The starting design is a 93-residue helical minibinder that lays a loop and its second helix across the strands of its target, a YtkA-like domain-containing protein from Gemmatimonadota. Every structure and every effect on binding here is computed, not measured.

The target: MTNRLPRGGRTLAATILGGALLAACGAAPRADITLRSDHFEFRVSSDPSPPRAREPIIYTVTVLDRNTRQLVDNGEGQIYATSIDRVNKYDSFTPGREAGTYTARLSYTTAGDWALGMRFRPDSTKPLEKVEWTQTVRAERPISERPAH

The starting binder: SEEEALEAMIDDMLEYNERRLDELMAEQEARENEDEDDFGQPDRDSLQLLAMQSKLDKIERLREEEDADLEEVLRLLMEQRRAMMEYIEEQQQ

Folding the sequences together gives this model.
């Protein structure tokens, strides 16, 4: 054998190694936080994650209908943030690369906790729904340690 | 014990501040719905209330730490109540 097939007993040792990769590849989409309003679920991630002060931050938001579990495309929304020093930031959603996905940009002036929120509606005839959370923003890193993008 | 009395007072203040802030946020949300809401600059009053909510959430986390500084938690709660009262006074102008 090198023995019979495989250690894994599944005989598909290479495939099982691929299967282990499959489990890793099958990891849930990256969402740093999931938030829910009355009718929607928001899956939010940022780049970088976590955000850092004085760097551009790209938020990606995927919106699902909580009842149908279908992506909500062509919606309108806005992300906003405020600090304890009452510095305010906001940006409107633009369509992302995939249906039901939206992007927005923020740039935090200081590290620490920022209060965040989003407003969203599936079309202009519907009421806005809000979700709010706290985002910890890391300190600016030295230029020599900045990640390459 | 004195510590238990302090903890009870802190928990009562947390509940009061949370309820009062929820009321203020609901009142502000109702006012926003009466005004045509465009995706421009967010309302300043709404952002001020959001910042107060974020501070309350932080105080709650500090309260739940095993080594919580209960006097500091109480001081922060008193500061937040003062900020809410100032907000209310500004709304009455």
């Amino acid at each position: 054998m090198t023995n019979r097939l495989p250690r894994g007993g599944r005989t598909l040792a290479a495939t099982i190694l691929g299967g282990a990769l499959l489990a890793a590849c099958g990891a849930a989409p990256r969402a740093d936080i999931t938030l829910r309003s009355d009718h929607f679920e928001f899956r939010v991630s940022s780049d970088p994650s976590p955000p850092r002060a004085r760097e551009p931050i790209i938020y990606t938001v995927t919106v699902l209908d909580r009842n149908t579990r279908q992506l909500v495309d062509n919606g309108e929304g806005q992300i906003y943030a405020t600090s304890i020093d009452r510095v305010n930031k906001y940006d409107s959603f633009t369509p992302g690369r995939e249906a039901g996905t939206y992007t927005a940009r923020l740039s935090y002036t200081t590290a620490g906790d920022w209060a965040l929120g989003m407003r969203f509606r599936p079309d202009s005839t519907k009421p806005l729904e809000k979700v709010e959370w706290t985002q910890t923003v890391r300190a600016e890193r030295p230029i020599s340690e900045r990640p390459a993008h | 014990s004195e510590e238990e009395a302090l903890e009870a007072m802190i928990d009562d203040m947390l509940e009061y501040n949370e309820r009062r802030l929820d009321e203020l946020m609901a009142e502000q949300e109702a006012r926003e719905n009466e005004d045509e809401d465009d995706f421009g600059q967010p309302d300043r009053d709404s952002l001020q209330l959001l910042a107060m909510q974020s501070k309350l959430d932080k105080i709650e986390r500090l309260r739940e730490e095993e080594d919580a500084d209960l006097e500091e938690v109480l001081r922060l709660l008193m500061e937040q109540r003062r900020a809410m009262m100032e907000y209310i006074e500004e709304q009455q102008q």

In the binder's loop, F39 nestles among the target's E76, G77, Q78, R119 and L128, while P42 rests on the target's Y80 and Y90. From the second helix, L47 and L50 add hydrophobic contacts around that same Y80. Salt bridges link binder D37 to target R121 and binder R61 to target D113. Each round mutates the best design so far, the incumbent.

## Round 1: positions 29 and 50

Do E to N at position 29 and L to F at position 50 undermine the incumbent's predicted binding? Yes, badly, and no reliable pose emerges. Binder E29 only grazes the target's K130, but L50 sits against its Y80, T82, A115 and E132. An aromatic ring may fit poorly there, though the mutations are not tested separately.

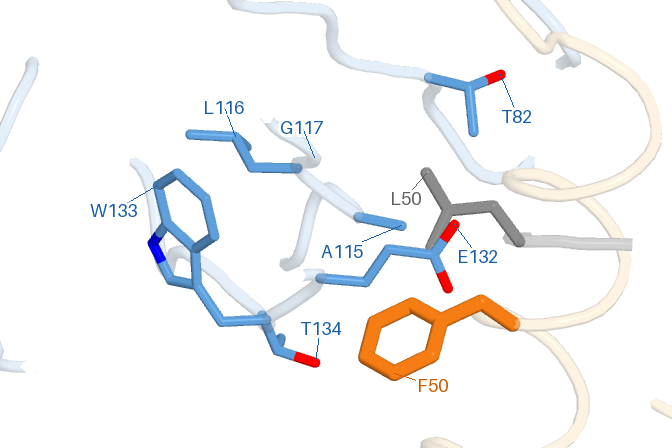
L to F at position 50, with the old side chain gray, the new one orange and target residues, including T82, A115 and E132, blue. Dashes in these pictures mark polar contacts in a single prediction; the text goes by what most predictions agree on, which may be fewer bonds.

## Round 2: positions 29 and 39

Are E to Y at position 29 and F to V at position 39 a predicted improvement? No, a long step backward, with the binder's placement left uncertain. Valine probably cannot span the target surface that the ring covers between E76 and L128, although the tyrosine may also contribute.

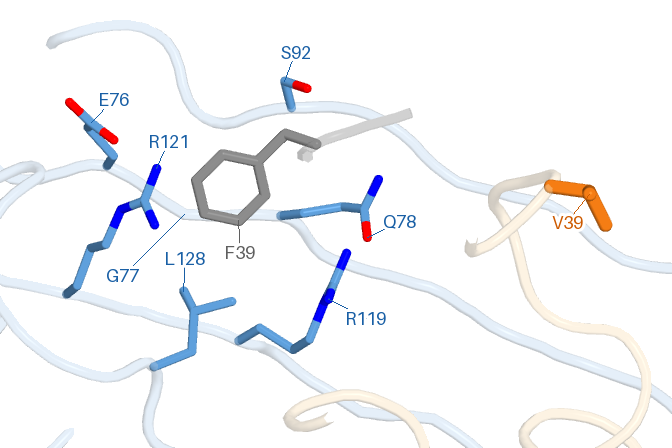
F to V at position 39, overlaid on the incumbent's pose near target E76, R119 and L128.

## Round 3: positions 50 and 51

After L to F at position 50 and A to R at position 51, does predicted binding go down? Yes, steeply, leaving no dependable pose. The binder's small A51 just brushes target T82, S83 and A115. Enlarging both it and its neighbor could hold the helix off the strands.

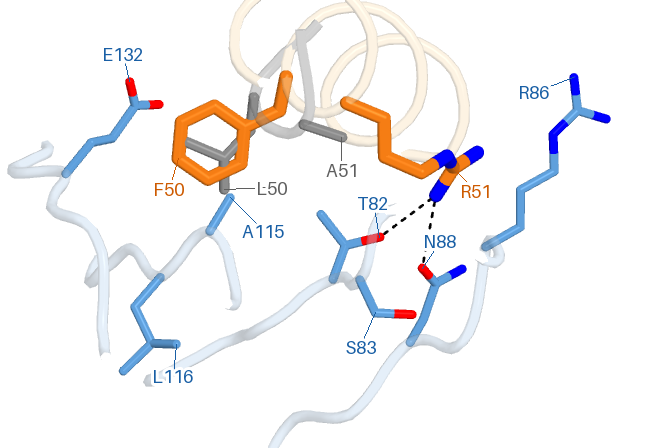
L to F at position 50 and A to R at position 51, beside target T82, S83 and A115.

## Round 4: positions 29 and 41

Do E to Q at position 29 and Q to Y at position 41 undercut the modelled interface? Yes, severely. The first removes a negative charge near target K130, and the second enlarges a side chain resting on target Y90. Without a trustworthy pose, neither can be singled out.

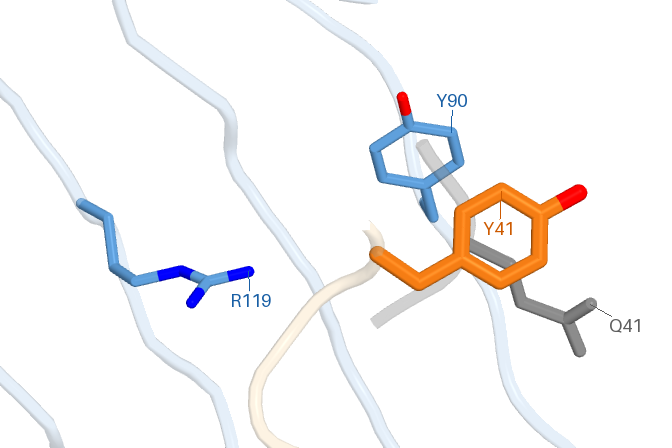
Q to Y at position 41, with target Y90 and R119.

## Round 5: position 63

Is R to Y at position 63 expected to improve on the incumbent? No, it is a major setback, with no settled pose. Binder R63 has no lasting contact with the target, so contacts do not explain this. The starting prediction may simply be fragile, a reason to read its other losses cautiously.

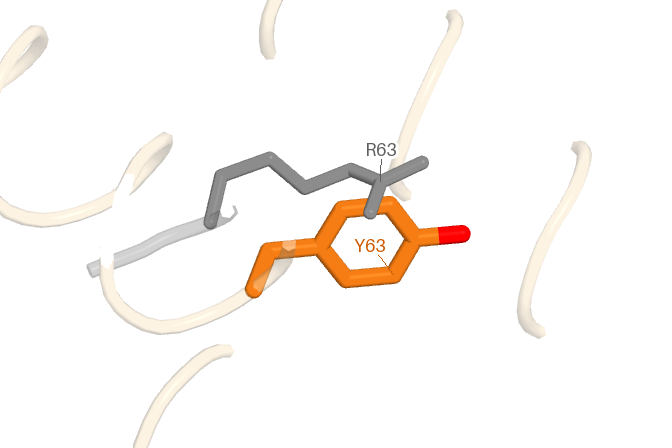
R to Y at position 63, overlaid on the incumbent's pose, with no target residue near enough to draw.

## Round 6: positions 42 and 50

With P to L at position 42 and L to V at position 50, does computed binding fall? Yes, sharply, and the docking becomes unclear. Proline stiffens the loop against target Y80 and Y90, while leucine reaches farther toward the strands than valine can. Lost rigidity or lost reach could be responsible.

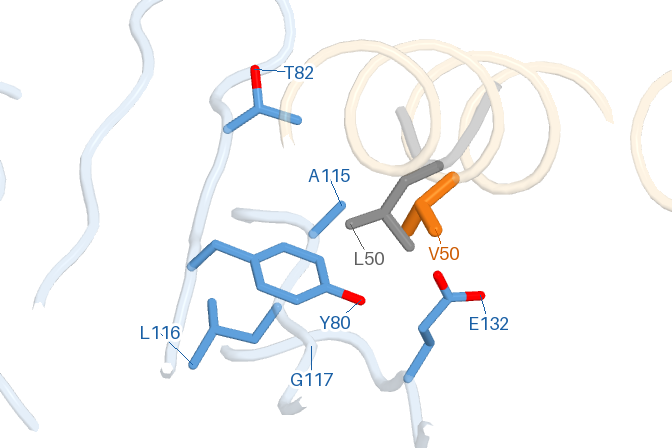
L to V at position 50, facing target Y80, T82, A115 and E132.

## Round 7: positions 39 and 47

Do F to D at position 39 and L to R at position 47 weaken the predicted interface? Yes, greatly, and no convincing pose remains. Charged groups replace both the ring beside target L128 and the leucine on target Y80 and N88. Burying charge is costly, which plausibly matters here.

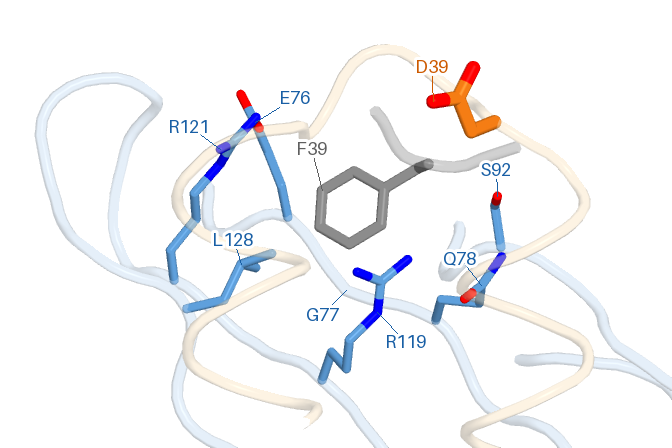
F to D at position 39, overlaid on the incumbent's pose near target E76, R119 and L128.

## Round 8: positions 37, 42 and 47

Do D to Q at position 37, P to L at position 42 and L to G at position 47 improve the prediction? No, it is far worse, and the binder cannot be placed reliably. Glutamine lacks the charge for the salt bridge to target R121, and both other mutations replace side chains touching target Y80. Glycine may also loosen the helix.

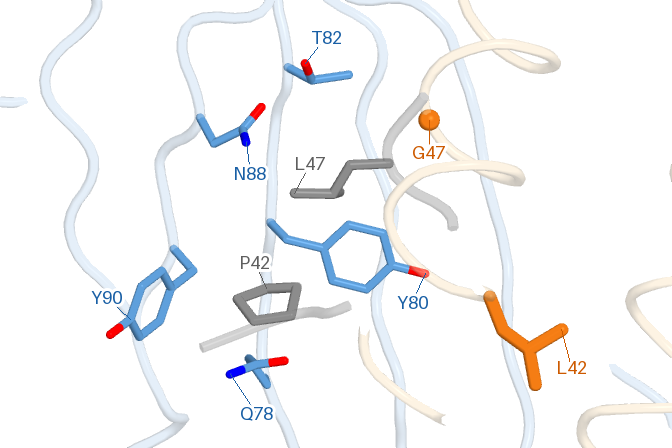
L to G at position 47 and P to L at position 42, overlaid on the incumbent's pose near target Y80, N88 and Y90.

## Round 9: position 50

Does predicted binding drop after L to I at position 50? Yes, a long way, with no clear pose left. Isoleucine matches leucine in size but branches closer to the backbone. This suggests that the target patch around T82, A115 and E132 is sensitive to shape as well as hydrophobicity.

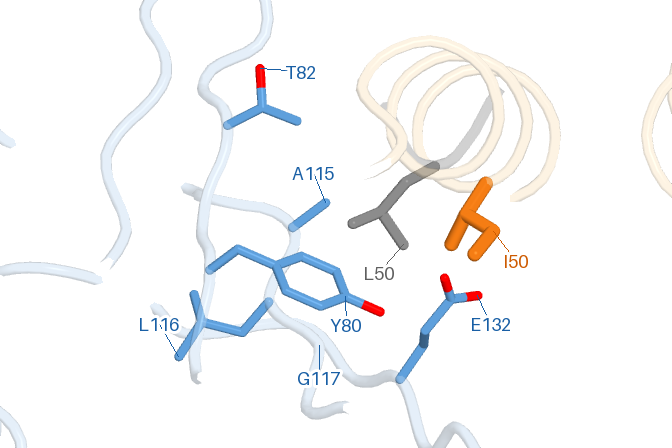
L to I at position 50, against target Y80, T82, A115 and E132.

## Round 10: positions 42 and 61

Do P to K at position 42 and R to W at position 61 undermine the modelled binding? Yes, heavily, leaving the pose in doubt. A flexible, charged lysine replaces the proline on target Y80 and Y90, and tryptophan cannot keep the salt bridge to target D113. Either could account for the loss.

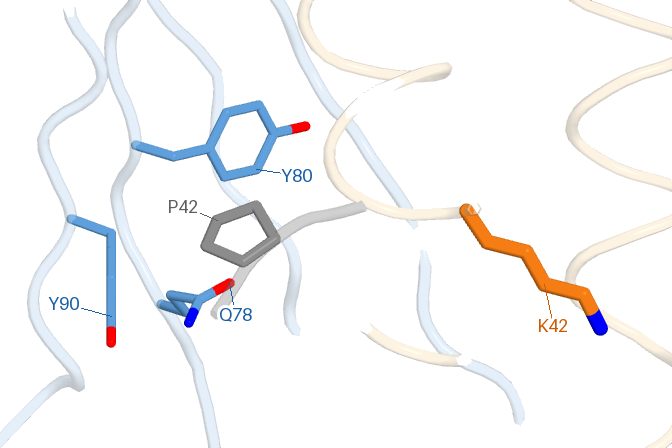
P to K at position 42, overlaid on the incumbent's pose with target Q78, Y80 and Y90.

## Round 11: positions 40 and 64

Are G to N at position 40 and E to D at position 64 predicted to be an improvement? Yes, and this variant becomes the incumbent. Binder G40 makes a backbone hydrogen bond to target Q78, whereas N40 only skims target Y90 and R119. Position 64 has no consistent contact before or after.

The whole pose shifts, however. Binder F39 gains a backbone hydrogen bond to target R119, P42 settles against that arginine, and R44 bonds to the backbone of target A81. In exchange, binder F39, Q41 and L47 lose their packing against target Q78, Y90 and N88, respectively. The gain may come from this reseating, but neither mutation can claim it alone.

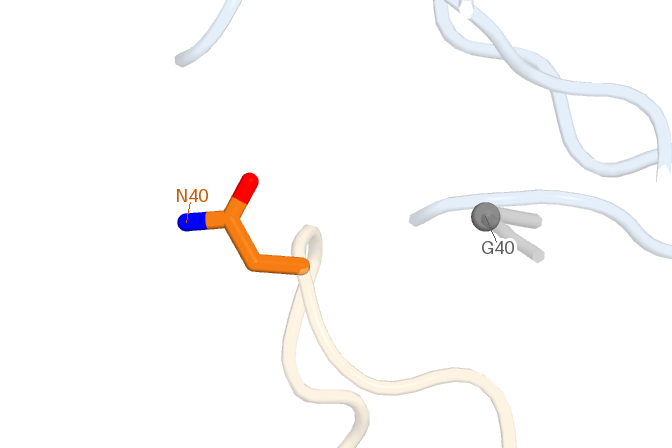
G to N at position 40, with the old binder overlaid on the new pose and no target residue near enough to draw.

## Round 12: position 48

After Q to Y at position 48, does predicted binding go down? No, it goes up, and the tyrosine is carried forward. Glutamine touches and hydrogen-bonds to target R86. Tyrosine gives up that bond but lies against both R86 and I84, and its broad ring probably suits this pairing of arginine and a hydrophobic side chain. Elsewhere, binder R44 gains a hydrogen bond to target T82, while binder A83 leaves target I84.

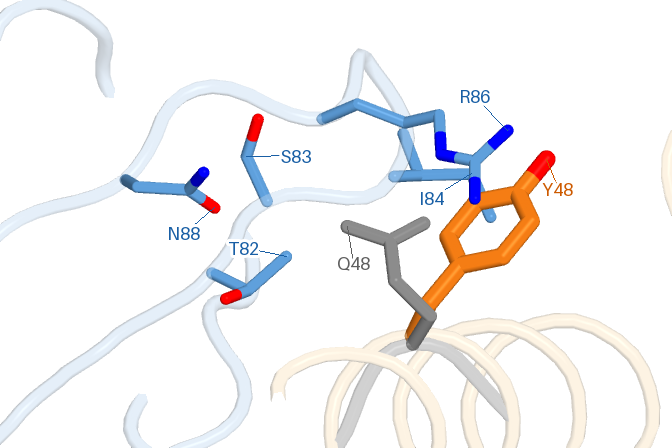
Q to Y at position 48, next to target I84 and R86.

## Round 13: positions 39 and 50

Do F to D at position 39 and L to F at position 50 erode the new incumbent's predicted binding? Yes, drastically, with no credible pose. In the incumbent, F39 lies against target E76, R121 and L128, and L50 against target A115, E132, W133 and T134. Aspartate sacrifices the ring and may repel E76, while phenylalanine may misfit the leucine's site.

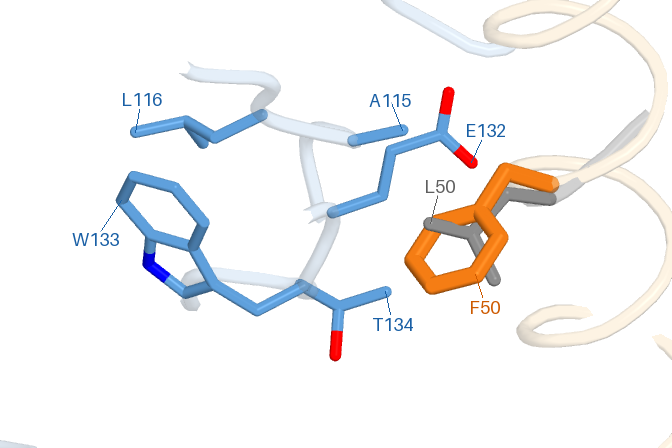
L to F at position 50, overlaid on the incumbent's pose near target A115, E132, W133 and T134.

## Round 14: positions 32, 39 and 46

Do E to Q at position 32, F to M at position 39 and S to G at position 46 add up to a computed improvement? No, a step backward. Methionine keeps the ring's target partners and the backbone hydrogen bonds, even adding packing with target G77 and Q78. But binder Q32 loses the salt bridge to target K130, and G46 loses the hydrogen bond to target E132.

Binder P42 also slips off target Y90 and R119, while binder D45 gains a salt bridge to target R86. The lost polar links are plausible causes, though none is isolated.

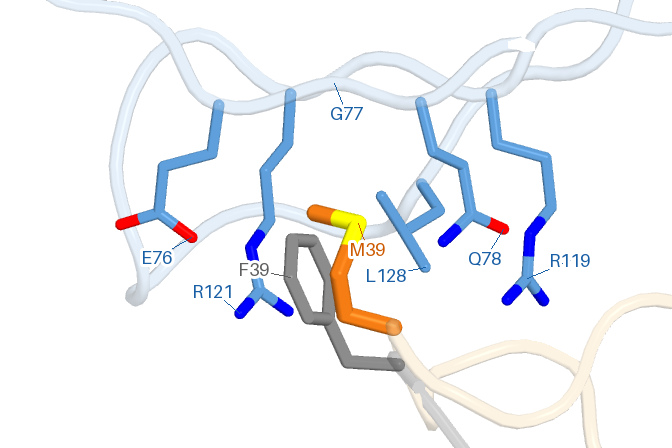
F to M at position 39, among target E76, Q78, R119, R121 and L128.

## Round 15: position 48

Does modelled binding decline with Y to N at position 48? Yes, it plunges, and the pose is no longer dependable. Asparagine is probably too short either to cover target I84 and R86 as tyrosine does or to reach R86 as glutamine does.

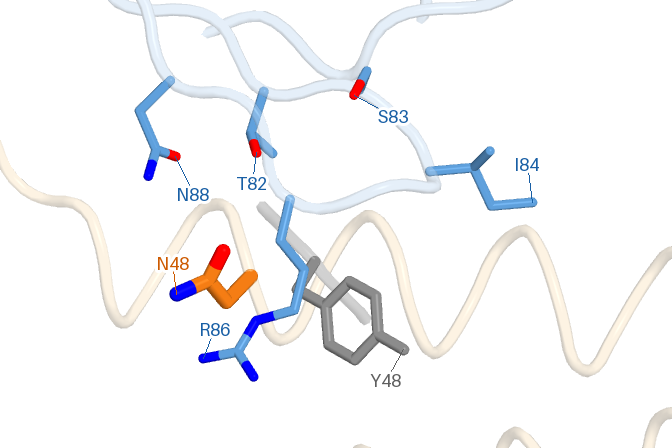
Y to N at position 48, beside target I84 and R86.

## Round 16: position 51

Does A to I at position 51 undermine the predicted interface? No, it keeps pace, and the incumbent stays. Alanine touches target I84, and isoleucine extends that to target S83, D113 and W114. Meanwhile, binder S54 loses its hydrogen bond to target D113, and binder K55 leaves I84. The gains and losses appear to cancel.

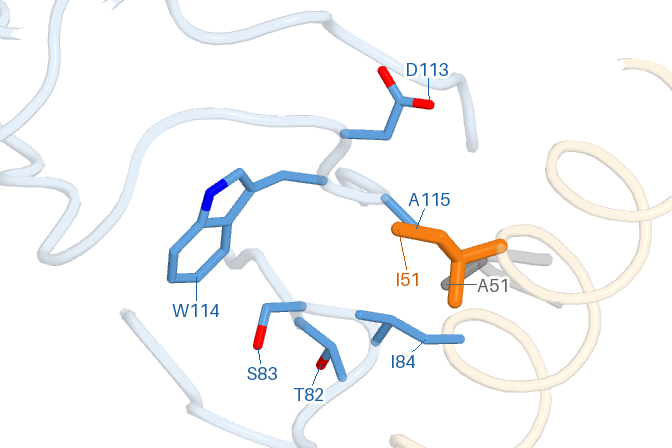
A to I at position 51, with target S83, I84, D113 and W114.

## Round 17: position 47

Is L to V at position 47 expected to do better than the incumbent? No, far worse. Valine still meets target Y80, T82, A115 and E132, but no longer reaches A81 or L116. Binder R44 also loses its hydrogen bonds to target A81 and T82, and binder P42 leaves target R119. In this setting, the shorter side chain seems to unsettle its neighbors.

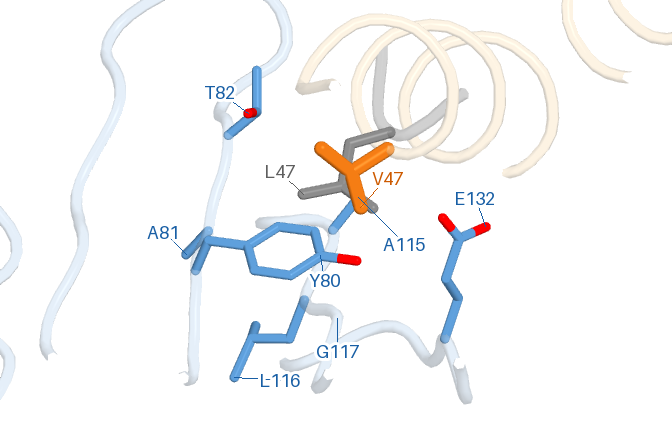
L to V at position 47, over target Y80, A81, T82, A115 and L116.

## Round 18: positions 43, 44 and 47

After D to S at position 43, R to W at position 44 and L to V at position 47, does predicted binding fall? No, it rises, making this the incumbent. Binder D43 has no stable contact, whereas S43 touches target Y80. Tryptophan trades the arginine's hydrogen bonds to target A81, T82 and K89 for packing across Y80, N88 and Y90. Binder Q41 gains a backbone hydrogen bond to target R119, while binder P42 and K55 lose contact with target R119 and I84, respectively.

Valine has the same partners as when it fares badly alone, so the mutations at 43 and 44 make the difference, singly or together. Perhaps the shorter side chain is tolerable once position 44 relies on aromatic packing instead of precisely aligned hydrogen bonds.

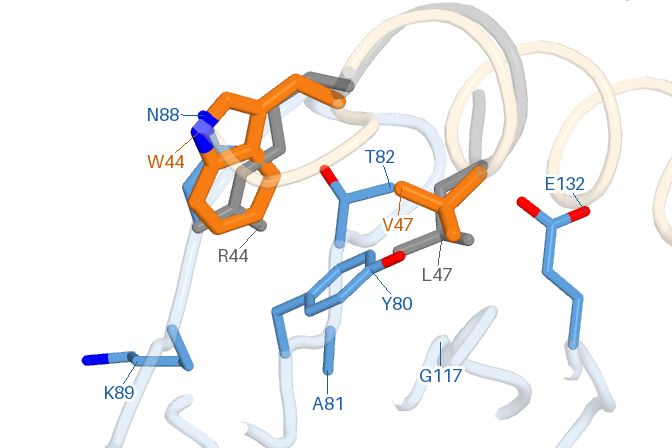
L to V at position 47 and R to W at position 44, with target Y80, T82 and N88.

## The best design and what the target favors

The round 18 design is the best overall, with a confidently modelled interface and predicted binding far better than the start's. It carries the new residues N40, S43, W44, V47, Y48 and D64.

Its sequence: SEEEALEAMIDDMLEYNERRLDELMAEQEARENEDEDDFNQPSWDSVYLLAMQSKLDKIERLRDEEDADLEEVLRLLMEQRRAMMEYIEEQQQ

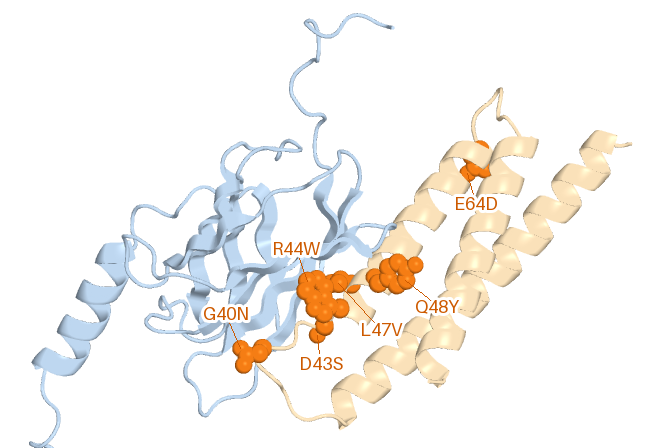
The whole final complex, with the target pale blue, the binder pale orange and side chains that differ from the start as orange spheres.

The predictions favor a binder loop whose backbone hydrogen-bonds to target Q78 and R119, with a large hydrophobic residue at 39 and proline at 42 against target Y80 and Y90. Along the helix, they favor tyrosine at 48 for target I84 and R86, and leucine at 50 for the patch around target A115. Position 47 suits an aliphatic side chain matched to its neighbors: leucine alongside R44 or, better, valine alongside S43 and an aromatic W44.

Polar contacts frame this core. Binder E32, K58 and E90 pair with target K130, D113 and R86, respectively, and binder S46 hydrogen-bonds to target K130 and E132.

The predictions argue most directly against asparagine at 48, isoleucine at 50 and valine at 47 on its own, while extra bulk from isoleucine at 51 brings no gain. Small or charged residues at 39, replacements for P42, other substitutions at 50, and glycine or arginine at 47 also look best avoided, though that evidence comes only from combined mutations.